# Fitting a minibinder to a helical patch on a DUF559 protein

A phenylalanine sat in the midst of the site, an aromatic ring among small hydrophobic residues and the charged side chains of neighboring helices. It belonged to the target, a DUF559 domain-containing protein from a Solirubrobacterales bacterium. Nothing here was tested at the bench: every structure and every effect on binding came from a model.

Target sequence, possibly one domain of the protein: MVVHHPRHLERTSHRRFPVTPIPRTLLDFASRASLTQVRRALAEADYRELLDLETIEAALGAGRPGSARLREALKSHQPRLARTRSRTERAFLALCESAGIPLPEINVKIGGWEVDALWRKERLAVELDGDRNHRTRAQTRRDRRKELFLRSIGFTAVRYAEDQVLDEGDSVLADVVARLAEAG

Starting binder: NDEDRDEEIEEMEERKEELEEEAAEELDESDRDAAYDAFDMLFSVFKRDGGSDPETFYEILKRAFLRFLER

Modelled complex:
């Protein structure tokens, strides 16, 4: 196998968009995999928060192997995203309601970020994740950037996994109550 | 069958680790982190797909790595 080494890399660009080859990786996979396998790859990428539909659609094109299969998989993938987050959000709201604490705002856009639950007066931001056993490097990096932003505007940021909300609700509630009291 | 699959998963993990080491040597921090995410995603897909084999996994993984090098 011959590895191609570019002789001259352009290093003068001062500003780079964070460009990941995940869309090309999915396309390469789609050129060799069944539709079922491609659907699983989309689900995994989405779960890991690696999926950016704009960049995937930009990578698709006539004559690119795998485009038709990836496009077909995308059509069946989109309806599943809202359910998981909605379930955890509902469970979290139910915990807050049962405790008689003020309910947070849900899905708040602030500074280009989306925060799952927010107590604006108390300056508490809550992120509600899926299965914490599948936290990716990209998720971790994005989480750190979001946390830094939230702190820069005076918020405390905490994170709970779906299983914590569903199975350890008393502990989650106790932590929320403690954080709200610290603000007061 | 389960034992054979466990061996295949182990081989795929070893191949992933090899490319992770290469990525650490060849890529800057931002590209390296993105490559690791791509490798982990692919590994999860292949691990759950009983019809995939380690050679196909490694070929796809190497292609993904080469796309990072081309950037």
């Amino acid at each position: 196998m011959v590895v191609h080494h570019p002789r001259h890399l352009e290093r003068t660009s001062h500003r780079r968009f964070p460009v990941t080859p995940i869309p090309r990786t999915l396309l390469d996979f789609a050129s060799r995999a069944s539709l079922t396998q491609v659907r699983r790859a989309l689900a995994e990428a989405d779960y890991r928060e690696l999926l950016d539909l704009e960049t995937i659609e930009a990578a698709l094109g006539a004559g690119r192997p795998g485009s038709a299969r990836l496009r077909e998989a995308l059509k069946s993938h989109q309806p599943r995203l809202a359910r998981t987050r909605s379930r955890t959000e509902r469970a979290f709201l139910a915990l807050c309601e049962s405790a008689g604490i003020p309910l947070p705002e849900i899905n708040v856009k602030i500074g280009g970020w989306e925060v799952d639950a927010l107590w604006r007066k108390e300056r508490l931001a809550v992120e509600l994740d899926g299965d914490r056993n599948h936290r990716t490097r990209a998720q971790t990096r994005r989480d750190r950037r979001k946390e830094l932003f939230l702190r820069s505007i005076g918020f405390t940021a905490v994170r709970y996994a779906e299983d914590q909300v569903l199975d350890e609700g008393d502990s989650v509630l106790a932590d929320v109550v403690a954080r709200l009291a610290e603000a007061g | 069958n389960d034992e054979d699959r466990d061996e295949e998963i182990e081989e795929m993990e070893e191949r992933k680790e090899e490319l992770e080491e290469e990525a650490a040597e060849e890529l800057d921090e931002s590209d390296r982190d993105a490559a690791y995410d791509a490798f982990d995603m692919l590994f999860s897909v292949f691990k759950r797909d009983g019809g995939s084999d380690p050679e196909t996994f490694y070929e796809i993984l190497k292609r993904a790595f080469l796309r990072f090098l081309e950037r």

The 71-residue binder faced the target with its second and third helices. Each design below edited the best sequence so far, the parent, and was compared with it.

## Design 1: Positions 36 and 38

Isoleucine went in place of the binder's Tyr36 and valine in place of Ala38, second-helix residues that had only brushed the target's Arg137 and Ile22, respectively. The predicted effect was inconsequential, and the parent stayed.

Val38 settled against Ile22, while Ile36 found no lasting partner. Elsewhere, binder Glu59 lost its salt bridge to target Arg32, so gains and losses may have cancelled.

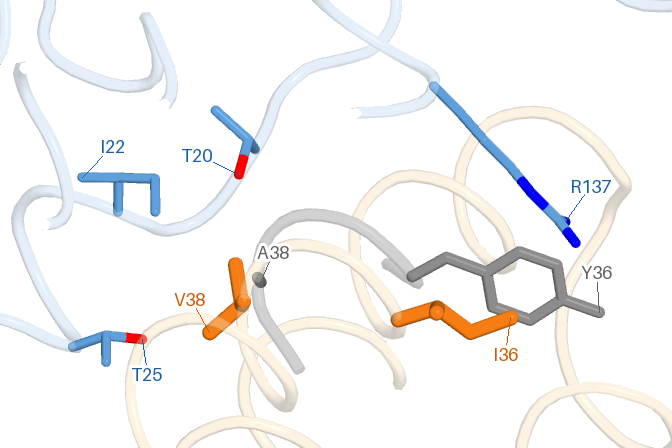
Valine at 38 and isoleucine at 36 with target Thr20, Ile22, Thr25 and Arg137; old side chains are gray, new ones orange and target residues blue. Here and below, any dashes link polar atoms that lie close in one sampled model; the text counts only contacts that most of the models share.

## Design 2: Positions 45 and 68

Arginine replaced the binder's Val45, which lay against target Phe29, Ala41 and Glu44, and proline replaced Phe68, which rested on target Pro21. With both in place, the binder was predicted to underperform the parent badly, and they were dropped.

No reliable complex emerged. A long, charged side chain may not fit valine's niche, and proline could disrupt the third helix, but neither was tested alone.

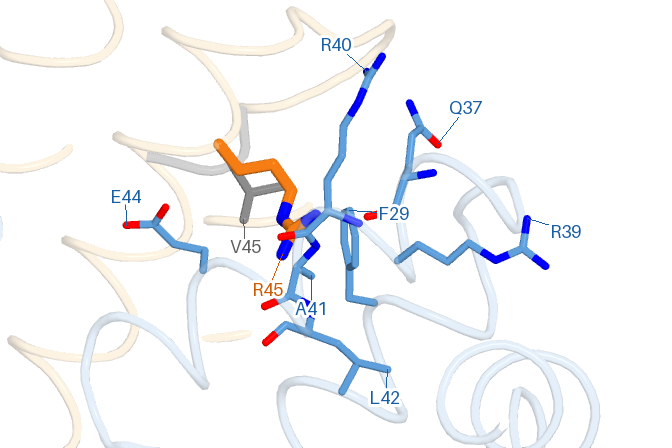
Arginine at 45, overlaid on the parent's pose near target Phe29, Arg40, Ala41 and Glu44.

## Design 3: Position 33

Lysine went in place of Asp33, a second-helix binder residue with no sustained target contact. Predicted binding went up, making this the new parent.

Lys33 found no regular partner either. The binder moved and shed some contacts, including that of its Ala64 with target Thr25. The contacts did not explain the gain.

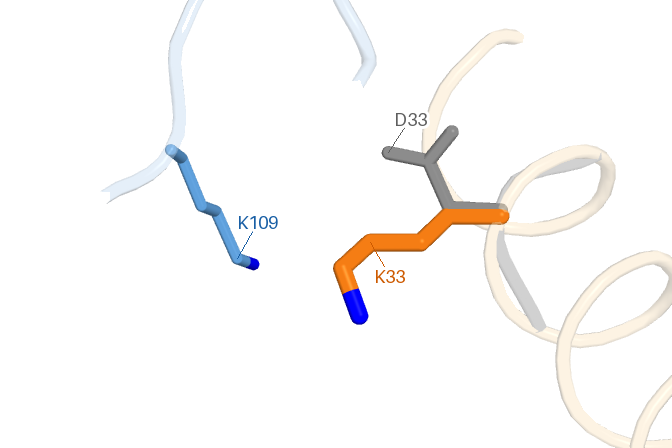
Lysine at 33 with target Lys109, the old binder overlaid on the new pose.

## Design 4: Positions 56 and 63

On the binder's third helix, isoleucine replaced Thr56, which grazed target Arg32, and leucine replaced Arg63, which lay against target Asp28 but close to Arg32. The pair favored binding in the model and was carried forward.

Leu63 kept the Asp28 contact, Ile56 still only skimmed Arg32, and binder Ile60 reached Asp28 as the pose adjusted. Relieving repulsion between two arginines plausibly helped, though the edits' contributions could not be separated.

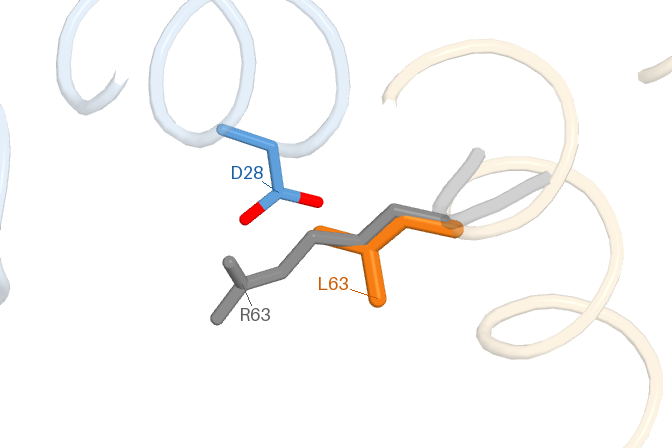
Leucine at 63 with target Asp28, the old binder overlaid on the new pose.

## Design 5: Positions 17 and 63

Lysine replaced Glu17, away from the interface on the binder's first helix, and serine replaced Leu63, which leaned on target Asp28. This sequence was predicted to bind more loosely and was set aside.

Ser63 hardly reached Asp28, and binder Ile60 lost hold of it too. Lys17 made no lasting contact. Serine was probably too short to cover this surface, although the lysine may have contributed.

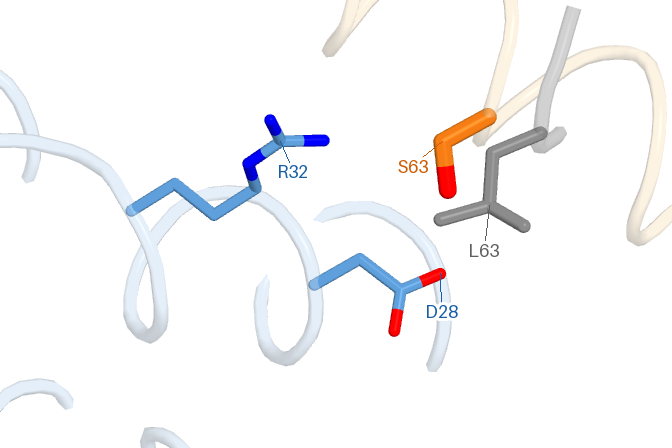
Serine at 63 with target Asp28 and Arg32.

## Design 6: Position 68

Arginine went in place of the binder's Phe68, which sat on target Pro21. Predicted affinity was essentially unchanged, so phenylalanine stayed.

Arg68 maintained that contact and hydrogen-bonded to the backbone of target Val19, while binder Ser44 lost its hydrogen bond to target Arg48. Arginine's aliphatic stem apparently could stand in for the ring.

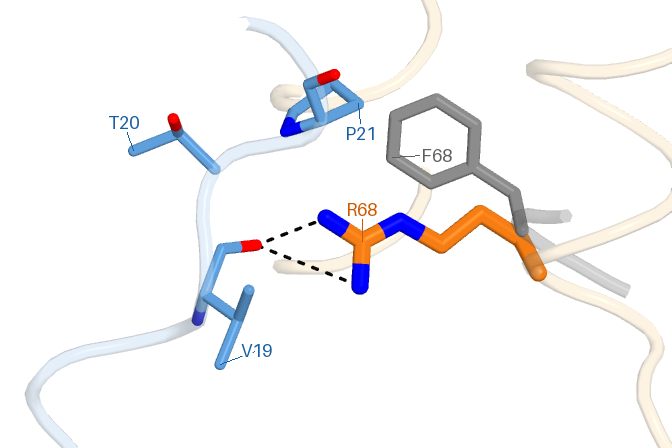
Arginine at 68 with target Val19, Thr20 and Pro21.

## Design 7: Positions 42 and 48

On the binder's second helix, tyrosine replaced Leu42, which touched target Thr25 and Phe29, and alanine replaced Arg48, which formed a salt bridge with target Glu44. The model judged this variant strongly beneficial, and it became the parent.

Tyr42 nestled against target Thr25, Leu26 and Phe29, hydrogen-bonding to the backbone of the first two and to the Thr25 side chain. Ala48 gave up the salt bridge and just brushed target Arg40. Tyrosine's combination of ring and hydroxyl likely suited this partly polar pocket, but no variant isolated it from the alanine.

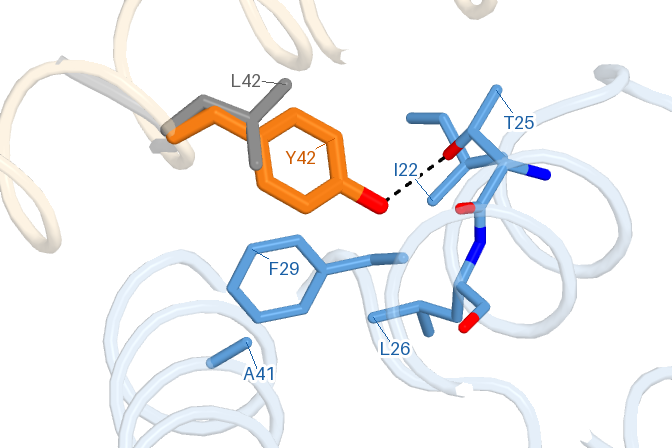
Tyrosine at 42 with target Thr25, Leu26 and Phe29, the old binder overlaid on the new pose.

## Design 8: Position 57

Leucine went in place of the binder's Phe57, a third-helix residue lying against target Phe29. With this edit, the modelled binder fell far short of the parent, which was retained.

Leu57 had no dependable target contact, and binder Ala34 and Ala38 came away from target Thr20 and Ile22. Being hydrophobic was seemingly not enough: meeting Phe29 probably took the reach of an aromatic ring.

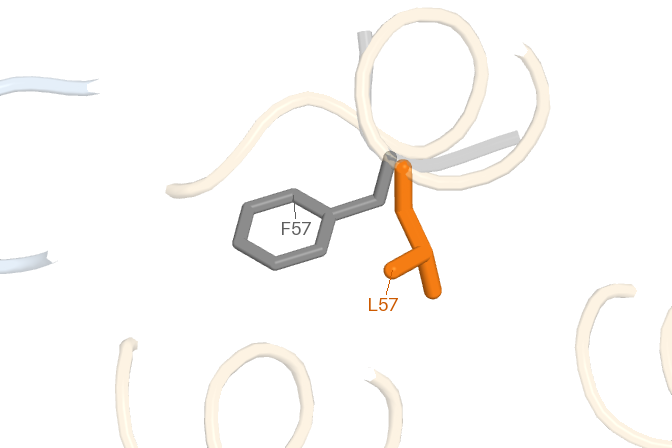
Leucine at 57, the old binder overlaid on the new pose, with no target residue close enough to draw.

## Design 9: Position 64

Glycine replaced the binder's Ala64, whose methyl group met target Thr25. Predicted binding dropped steeply, and alanine stayed.

Gly64 only skimmed target Pro21 and Thr25, and binder Arg67 also lost contact with Thr25. Removing the methyl probably left a gap, and glycine's flexibility may have loosened the third helix.

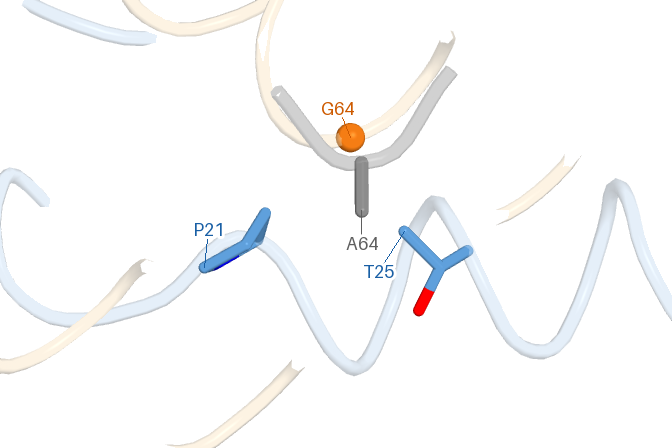
Glycine at 64 with target Pro21 and Thr25, the old binder overlaid on the new pose.

## Design 10: Position 34

Glycine replaced the binder's Ala34, which touched target Thr20 from the second helix. The edit was predicted to favor binding and joined the parent.

Gly34 merely grazed target Ile22. Further along, binder Met41 gained contact with target Leu50, Val45 with target Glu44, and Asp53 hydrogen-bonded to target Gln37, though a few other contacts faded. Removing a side chain here may have let the helix seat more comfortably.

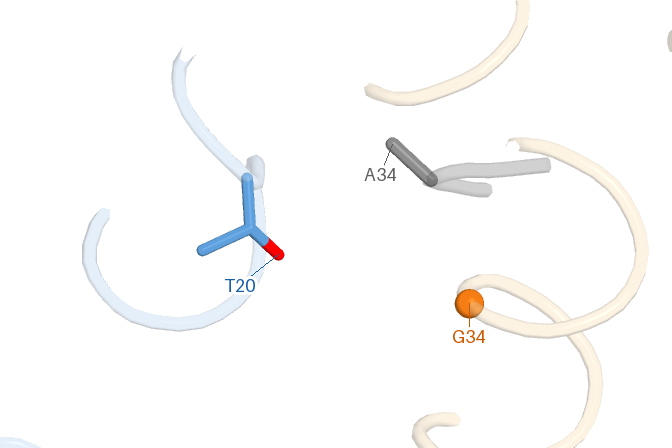
Glycine at 34 with target Thr20.

## Design 11: Positions 63 and 71

Phenylalanine replaced both Leu63, which touched target Asp28 and Arg32, and the binder's terminal Arg71, which lay on target Pro21 and hydrogen-bonded to the Val19 backbone. The sequence was predicted to bind far more loosely and was discarded.

The model could not place the binder with confidence. A ring might crowd position 63, and phenylalanine's side chain cannot donate arginine's hydrogen bond; either could have mattered.

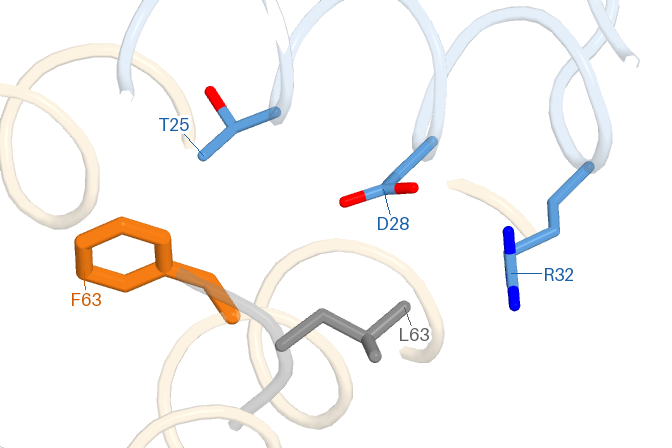
Phenylalanine at 63, overlaid on the parent's pose near target Thr25, Asp28 and Arg32.

## Design 12: Position 49

Glutamate went in place of the binder's Asp49, which hydrogen-bonded to target Gln37 and formed a salt bridge with target Arg40. Computed affinity was reduced, so aspartate remained.

Glu49 still touched Gln37 but made neither polar link, and binder Asp53 lost its own bond to Gln37. With the charge unchanged, the extra methylene presumably put the carboxylate out of position.

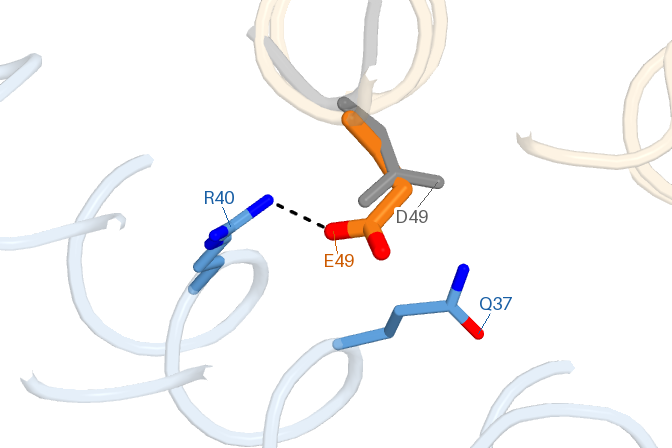
Glutamate at 49 with target Gln37 and Arg40.

## Design 13: Positions 38 and 45

Proline replaced the binder's Ala38, lightly touching target Ile22, and tryptophan replaced Val45, tucked against target Arg40, Ala41 and Glu44. The prediction was severely detrimental, and neither edit was kept.

No trustworthy pose was found. Proline may have distorted the second helix, or tryptophan overfilled valine's space. As in design 2, a larger residue at 45 came with a proline, leaving the cause unresolved.

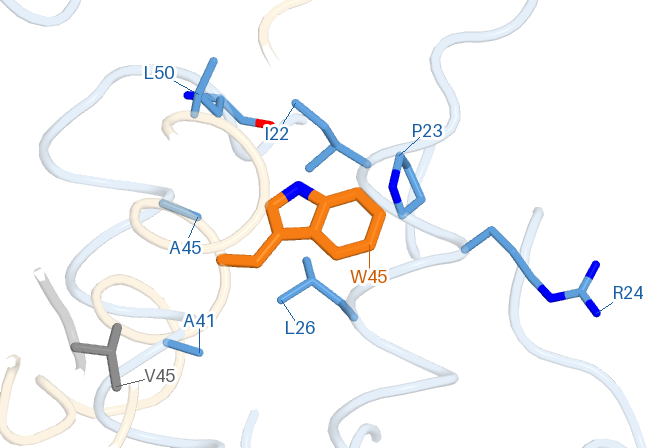
Tryptophan at 45, overlaid on the parent's pose near target Leu26, Ala41, Ala45 and Leu50.

## Design 14: Position 34

Asparagine went in place of the binder's Gly34, which grazed target Ile22. The resulting binder was expected to underperform the parent, so glycine stayed.

Asn34 made only glancing contact with target Pro21 and Ile22. As the binder moved, its Arg67 left target Thr25 and its Arg71 left Pro21. Glycine's edge over both alanine and asparagine suggested little room here.

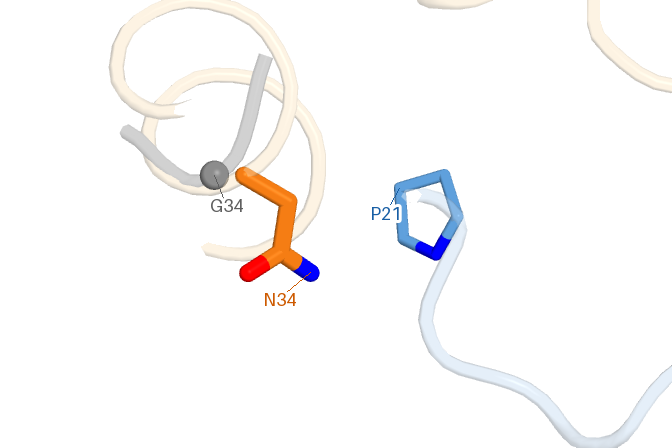
Asparagine at 34 with target Pro21, the old binder overlaid on the new pose.

## Design 15: Position 68

Leucine replaced the binder's Phe68, by then resting on target Pro21 and Ile22. Predicted binding was about flat, and the parent stood.

Leu68 lay against target Val19 and Pro21, while other contacts were reshuffled. Like arginine earlier, it suggested that covering Pro21 did not require an aromatic ring.

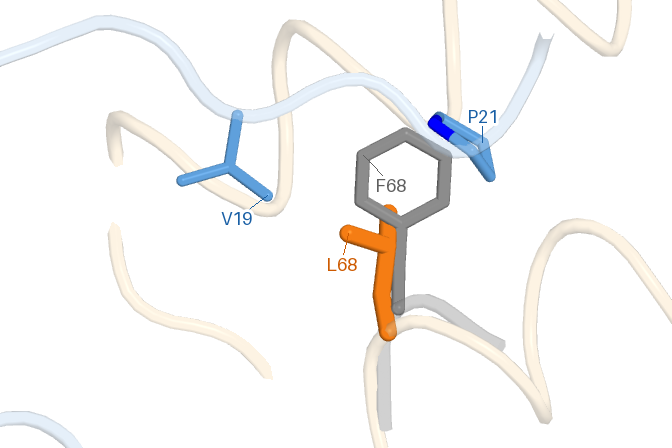
Leucine at 68 with target Val19 and Pro21, the old binder overlaid on the new pose.

## What this target wants from a binder

Design 10 was the best overall, with a confidently modelled interface and far better predicted binding than the start. It carried Lys33, Gly34, Tyr42, Ala48, Ile56 and Leu63.

Final binder: NDEDRDEEIEEMEERKEELEEEAAEELDESDRKGAYDAFDMYFSVFKADGGSDPEIFYEILKLAFLRFLER

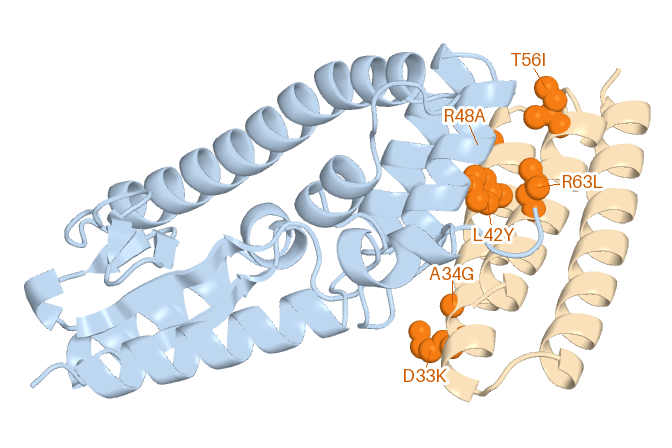
The final complex, with the target pale blue, the binder pale orange and side chains that differ from the start as orange spheres.

The predictions favored aromatic residues around target Phe29: the binder's Phe57, and its Tyr42, which arrived with Ala48 and added hydrogen bonds to target Thr25 and Leu26. Nearby, they favored alanine at binder position 64 against Thr25, and a medium-sized aliphatic residue at 63 beside target Asp28 and Arg32, though position 63 was never edited alone. The binder's Met41, Val45 and Ile60 supplied further packing.

Among the polar contacts, the model preferred a short acid at binder position 49, facing target Gln37 and Arg40. Salt bridges from binder Glu59 to target Arg32 and binder Arg67 to target Asp28 were present but untested. Glycine did best at 34, lysine beat aspartate at 33 for unclear reasons, and 68 accepted phenylalanine, leucine or arginine.

The predictions argued against shrinking binder residues 57 or 64, lengthening 49, or adding a side chain at 34. More tentatively, since these edits came in pairs, they also disfavored helical prolines, bulky residues at 45, and phenylalanines at 63 and 71.